# Minibinder design review: a phosphoribosyltransferase domain

This site asks a binder to cover exposed leucine and tryptophan side chains while also accommodating arginines, lysines and aspartates, which are costly to bury without partners. The target is a phosphoribosyltransferase domain-containing protein from unclassified Candidatus Omnitrophota, and the binder is a helical protein of 80 residues.

Target sequence: MFLFAALTNLLYPPACRLCDAPSPAERTVCRRCERALPATLAPACQRCGVELRGAFDARMDCAACREAPRAFELARAPWRYAGPARLAIRRFKYRRRWRLGRWLADGMARTARESLPLGEVSAVVPVPLHGLKRWLGGGNPAEDLARPIARSLGKPCRPRALARTRWTATQTRLSWRERSRNVREAFTALPGDVRDRTILLVDDVLTSGATAHECALALKRAGATRVYVLTAARTPLDER

Starting binder: MKEFQNLVDAIIFIAKDPEEEADLLKLFFDKYLRPRKWNKDQIEVIKKKMNEVIADLRKKSPEAADKVEEAFEKVLKEIQ

Structure prediction before any mutation:
Amino acid sequence: MFLFAALTNLLYPPACRLCDAPSPAERTVCRRCERALPATLAPACQRCGVELRGAFDARMDCAACREAPRAFELARAPWRYAGPARLAIRRFKYRRRWRLGRWLADGMARTARESLPLGEVSAVVPVPLHGLKRWLGGGNPAEDLARPIARSLGKPCRPRALARTRWTATQTRLSWRERSRNVREAFTALPGDVRDRTILLVDDVLTSGATAHECALALKRAGATRVYVLTAARTPLDER
Amino acid sequence: MKEFQNLVDAIIFIAKDPEEEADLLKLFFDKYLRPRKWNKDQIEVIKKKMNEVIADLRKKSPEAADKVEEAFEKVLKEIQ
């Protein structure tokens, strides 16, 4: 075993998956890159977890959450979608690298344990992949994160509990603008998987929160009691 | 040719950011353009649409646009 690993390292030298600098084989991301990750900092929105501008504002919800109430109770992410975090997520998605996926999932699981009421959670559900992305041959990054997160948290993963409205190339004969106006009808949840349960909804990045909102609506229509959202990153508010 | 244009517009609409738009367009070239035979008139429509898409993408991210342009030039050589 040691000799095989040594020969492998001579042919494929271990490197940080973010900066490509030499790095011990047991580390997915080197310490320098790990320290550079743009962690979500306090004060943060109580609802969506986005970093708030300035410590002088006593309000605990961001303007977006006040203006557009969401069907999910809380959303959390370990990082802002910027710099090394953005790179890690893109490399995981583009290269389908299980090491980066596991590393992201570990950070997400830590955030969930620290900042979400996990005792209530009885299922982990990934956001389903858009049908066009699936047709193009993409895997589902949300599912690839949800499975190891569920394992780390000791919770069941229900990857089929939530489905997107089926998309096919033949359905695109109509304008995509016309089809996209019906996004609120895009998700269906299986009552048997979600009824009377608190759901941890997993995705890679939380941007406007619209997709997570529509997923949470579908889950609650099927009988879910509460929905918490966990992503690897959250796009920052540009309020500074 | 409506199908081609609709799929490109759909990719632009569903992409979360310019870098994902570029990644999805590269997959689209492999999945849709590369396996098909195109005549001269169709090639001109494809070129026109993709040049507009690349120009718009460049306004958001020059790096993403460069990636798409490079991939498009490669697939274009293969389908002409």

All structures and outcomes here are computed from a structural model, so they are plausible predictions that no measurement has verified. Each round makes one mutation in the template, the best design so far, and only a predicted improvement is carried forward.

## 1. A10F

Binder Ala10, in helix 1, only grazes target Leu132. The A10F variant is predicted to be a weaker binder than the template. The new ring reaches target His130, Leu132, Trp167 and Arg179, but binder Leu7 loses its contact with Trp167. Despite the added contacts, the bulk probably disturbs how the helix sits.

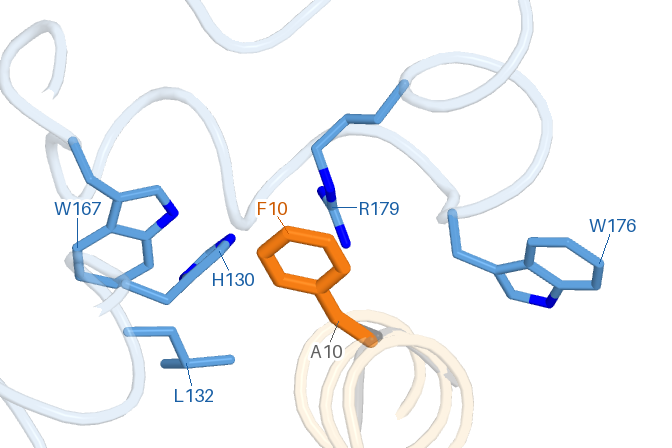
A10F, with the old side chain gray, the new one orange, and target His130, Leu132, Trp167 and Arg179 blue. Each close-up shows one of several predicted models, with close polar atoms joined by dashes; the text follows the consensus of the predictions, so the two can differ.

## 2. I14L

Binder Ile14, also in helix 1, rests against target His130, Leu132 and Lys133. By the model's reckoning, the I14L variant is as good a binder as the template. Leucine gives up Lys133 but keeps the other two, suggesting that the exact branching matters little here.

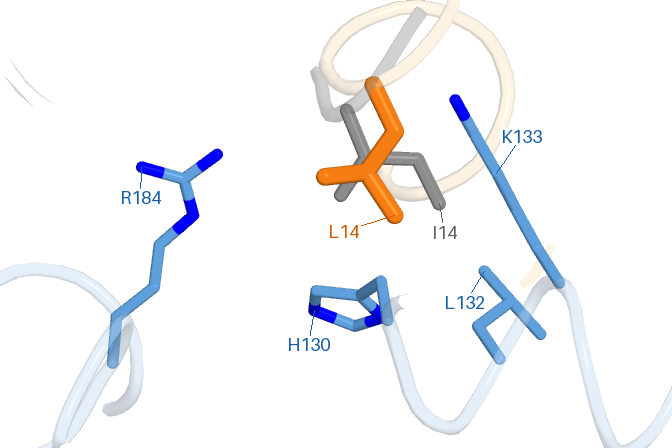
I14L beside target His130, Leu132 and Lys133.

## 3. N6A

Binder Asn6, early in helix 1, hydrogen-bonds to the backbone of target Thr172. Introducing N6A leaves the predicted affinity unchanged. Alanine loses that bond and only brushes target Trp176. The bond may be worth little more than the bonds to water it replaces.

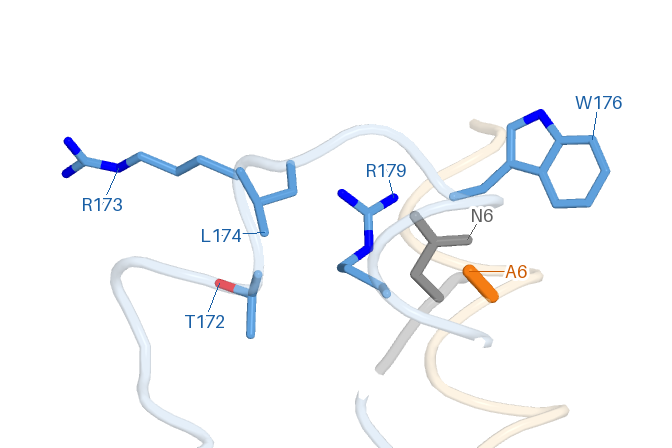
N6A near target Thr172 and Trp176.

## 4. K31M

In helix 2, binder Lys31 lies against target Trp135 and Leu136 and hydrogen-bonds to the Trp135 backbone. The K31M variant is expected to bind more weakly than the template. Methionine retains only Leu136, which binder Leu27 no longer touches. Lysine probably suits this spot by combining a nonpolar stem with a hydrogen-bond donor.

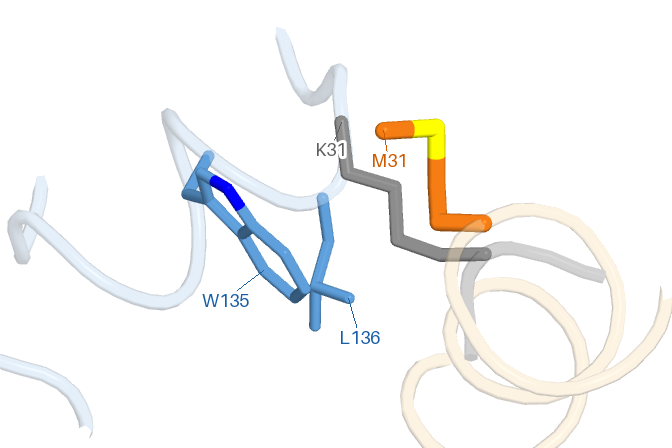
K31M with target Trp135 and Leu136.

## 5. L24F

Binder Leu24, in helix 2, sits against target Lys133 and Leu136. By the model's reckoning, the L24F variant is a far weaker binder than the template. It cannot be placed reliably on the target, so its contacts are unknown. A rigid ring may simply be too large for this space.

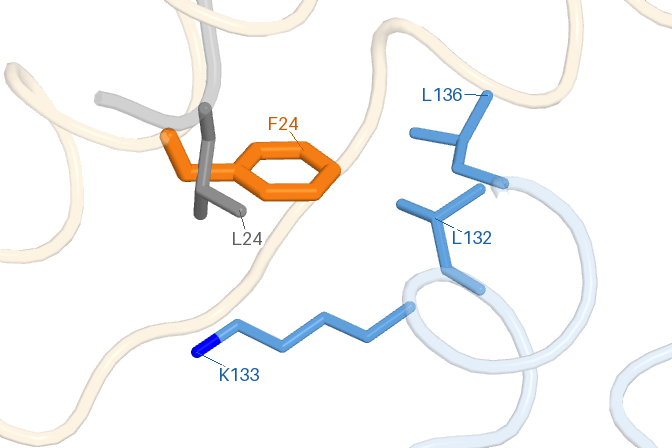
L24F with target Leu132, Lys133 and Leu136.

## 6. A10G

This round returns to binder Ala10 and its marginal contact with target Leu132. Introducing A10G increases the predicted affinity, and the variant becomes the template. Glycine lightly touches target Leu132 and Trp176. Although glycine usually destabilizes a helix, removing the methyl group may let this one settle closer to the target.

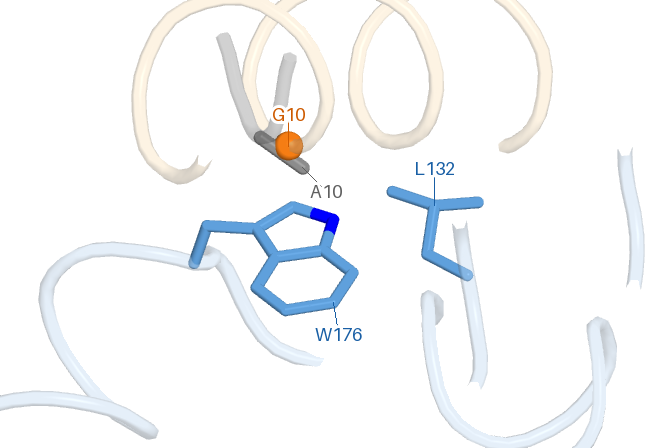
A10G beside target Leu132 and Trp176.

## 7. E19D

Binder Glu19, early in helix 2, forms a salt bridge with target Arg86 and leans on Arg90. The E19D variant is predicted to be a stronger binder than the template, and replaces it. Aspartate pairs with both arginines and takes over from binder Asp17 in hydrogen-bonding to target Tyr81, while binder Glu63 gains a bridge to Arg86. The shorter side chain seems to position the same charge better.

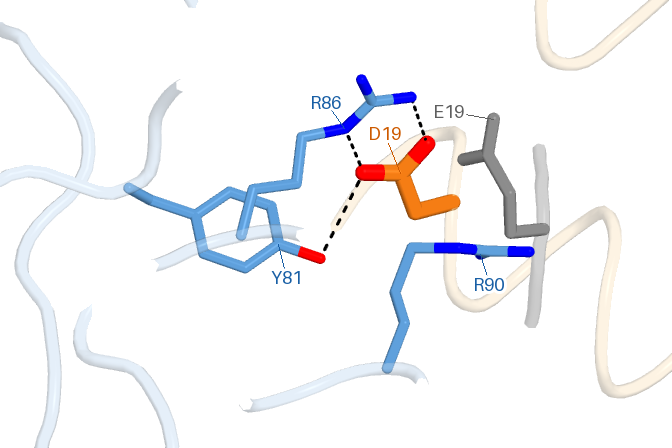
E19D among target Tyr81, Arg86 and Arg90.

## 8. L7A

Binder Leu7, in helix 1, nestles against target Trp135, Trp167 and Ala169. The model rates the L7A variant a weaker binder than the template. Alanine scarcely reaches target Leu132 and Trp167, probably leaving the tryptophans poorly covered.

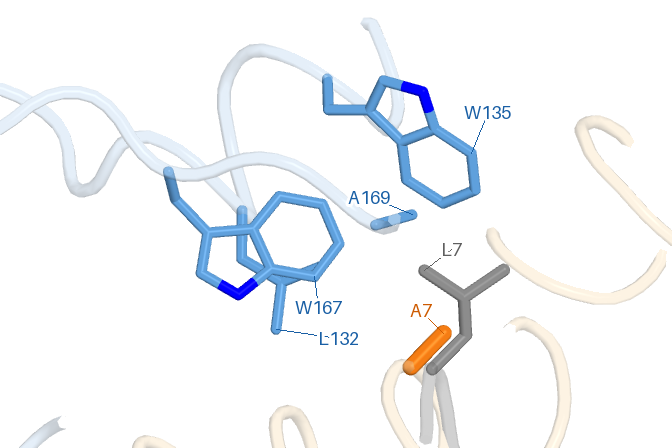
L7A with target Leu132, Trp135, Trp167 and Ala169.

## 9. L27M

Binder Leu27, in helix 2, contacts target Tyr94 and Leu136. Introducing L27M leaves the computed affinity about the same. Methionine keeps Leu136 and exchanges Tyr94 for target Gly137, apparently an even trade.

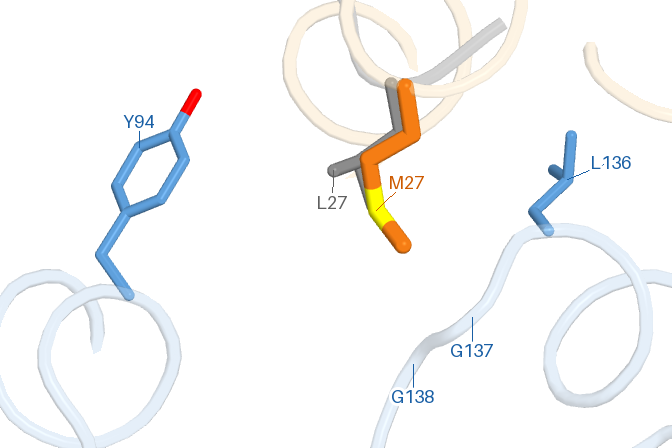
L27M near target Tyr94, Leu136 and Gly137.

## 10. L24I

Binder Leu24 still lies against target Lys133 and Leu136. The L24I variant is predicted to bind more weakly than the template. Isoleucine keeps only Lys133, and binder Ile14, Glu20 and Leu27 lose their respective contacts with target Lys133, Lys93 and Leu136. Since both an isomer and a larger ring fare worse, this position appears to depend on leucine's shape.

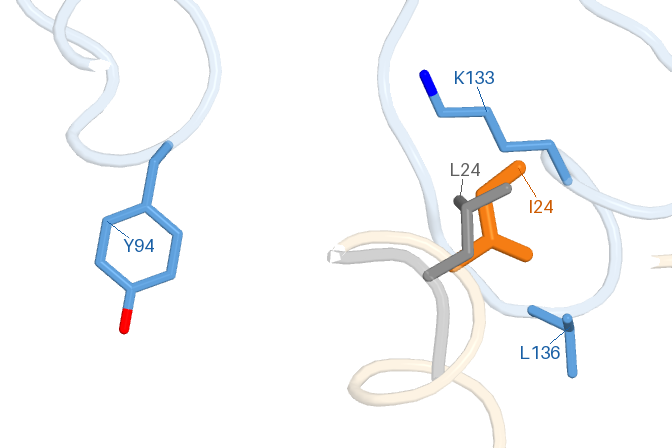
L24I with target Tyr94, Lys133 and Leu136.

## 11. I14V

Binder Ile14 now touches target His130, Leu132, Lys133 and Trp176. By the model's reckoning, the I14V variant binds as well as the template. Valine drops Leu132, but its backbone hydrogen-bonds to Lys133. As with leucine, another aliphatic side chain seems sufficient.

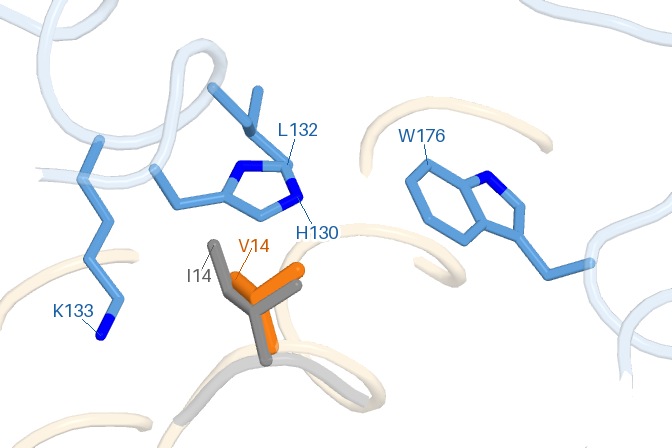
I14V among target His130, Leu132, Lys133 and Trp176.

## 12. A15E

Binder Ala15, in the loop after helix 1, has no consistent contact with the target. Introducing A15E sharply decreases the predicted affinity. The model finds no dependable arrangement for the complex, so contacts cannot explain the loss. One possibility is that a larger, charged residue disrupts the binder's own turn.

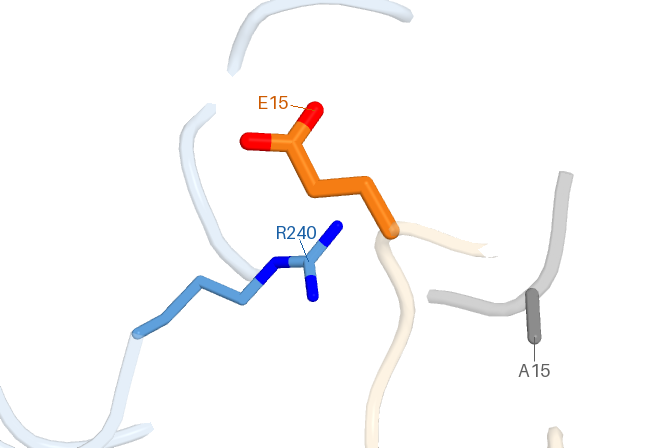
The A15E variant laid onto the template's pose, with target Arg240.

## 13. K67E

Binder Lys67, in helix 4, holds its positive charge near target Arg86 and Arg90. The K67E variant is predicted to be a stronger binder and becomes the template. Glutamate forms a salt bridge with Arg90, and binder Lys16 gains a hydrogen bond to the backbone of target Val205. Turning repulsion into attraction is the likely benefit.

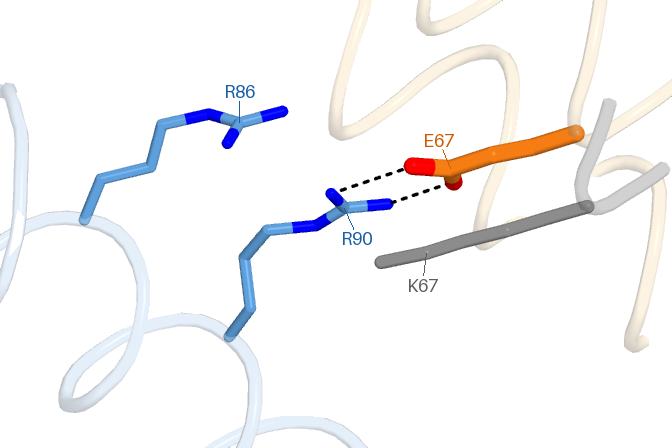
K67E beside target Arg86 and Arg90.

## 14. K16Q

From the loop, binder Lys16 forms salt bridges with target Asp203 and Asp204 and hydrogen bonds with Val205 and Thr207. The model rates the K16Q variant level with the template. Glutamine replaces those interactions with a hydrogen bond to target Thr211. The bridges may barely repay the cost of stripping water from their charges.

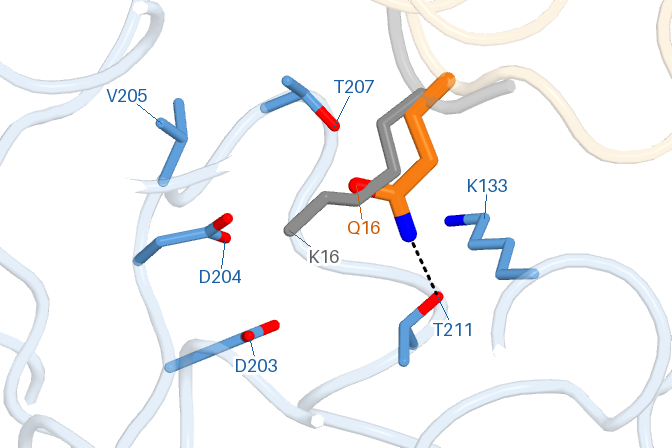
K16Q with target Asp203, Asp204, Val205, Thr207 and Thr211.

## 15. N6Q

In this template, binder Asn6 hydrogen-bonds to target Trp176 and the backbone of Gln171. Introducing N6Q leaves the modelled affinity essentially unchanged. Glutamine loses Gln171 but lies against Trp176 and keeps a backbone hydrogen bond to it. Together with N6A, this suggests an undemanding position.

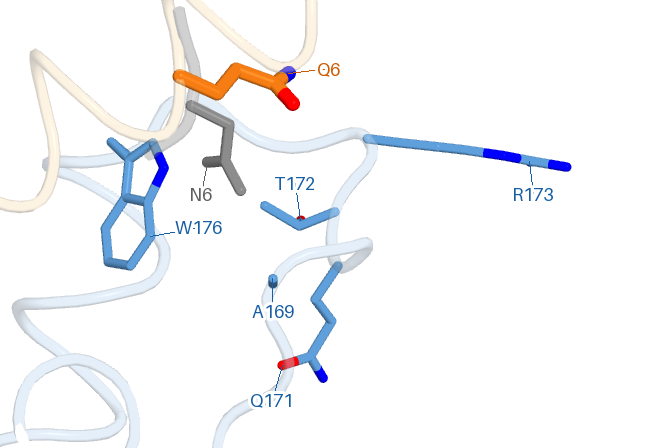
N6Q near target Gln171 and Trp176.

## 16. D23V

Binder Asp23, in helix 2, forms a salt bridge with target Arg90 and touches Tyr94. The D23V variant is expected to be a weaker binder than the template. Valine keeps Tyr94 but loses the bridge, and binder Asn6 and Lys16 lose hydrogen bonds to the target backbone. The missing negative charge is the likeliest cause.

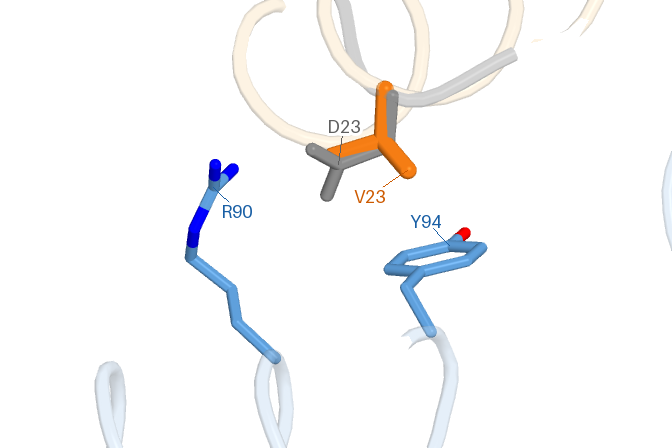
D23V with target Arg90 and Tyr94.

## 17. F13M

Binder Phe13, in helix 1, rests on target Trp176 and Arg179. By the model's reckoning, the F13M variant is as good a binder as the template. Methionine touches target Ser180 instead, so the aromatic ring appears dispensable.

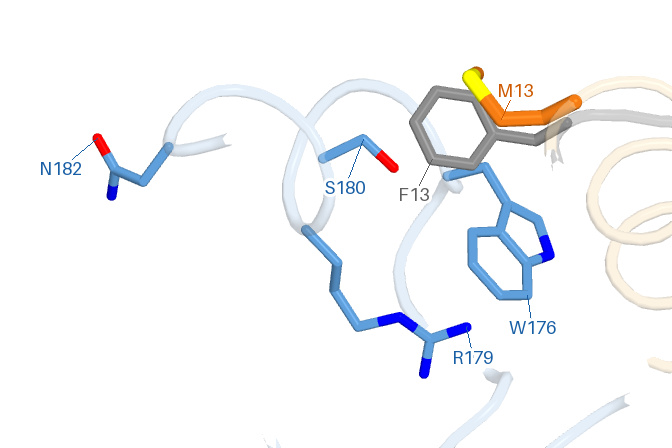
F13M near target Trp176, Arg179 and Ser180.

## 18. F13Y

The template retains binder Phe13 against target Trp176 and Arg179. Introducing F13Y makes no clear difference to the predicted affinity. Tyrosine keeps both contacts and adds target Ser180, while binder Leu7 loses target Ala169. The hydroxyl seems to be tolerated without net benefit.

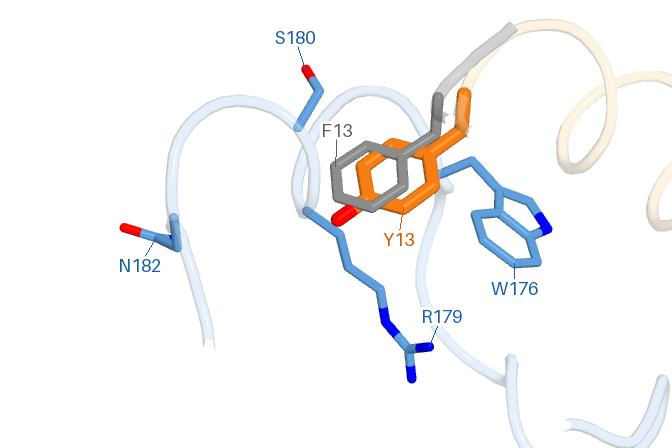
F13Y with target Trp176, Arg179 and Ser180.

## What the predictions favor

The best design carries A10G, E19D and K67E, and is predicted to bind far more strongly than the starting binder.

Final sequence: MKEFQNLVDGIIFIAKDPDEEADLLKLFFDKYLRPRKWNKDQIEVIKKKMNEVIADLRKKSPEAADEVEEAFEKVLKEIQ

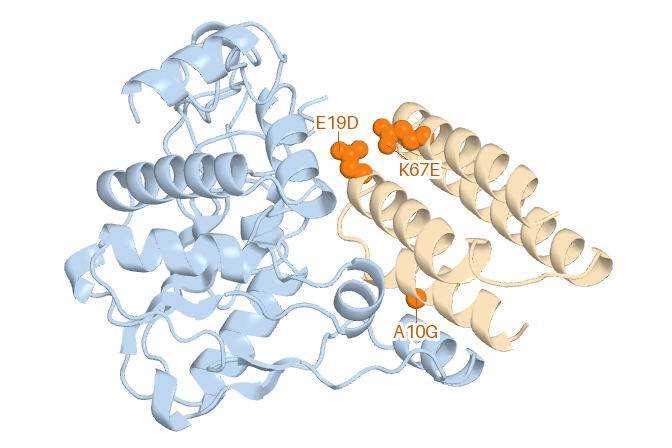
The final complex, with the target pale blue, the binder pale orange and the side chains that differ from the start as orange spheres.

The predictions favor acidic binder residues facing target Arg86 and Arg90: aspartate at positions 19 and 23, and glutamate at 67. Around target Trp135 and Leu136, they favor leucine at binder positions 7 and 24, and a lysine at 31 that can both pack and donate a hydrogen bond. Position 10 does best with glycine, the smallest residue. Binder positions 6, 13, 14, 16 and 27 tolerate the substitutions tried, though only nonpolar ones are sampled at 14 and 27.

The changes to avoid in the binder, on these predictions, are added bulk at 10, a ring or beta branching at 24, truncation at 7, glutamate at 15, nonpolar replacements at 23 or 31, and a positive charge at 67 beside the target's arginines.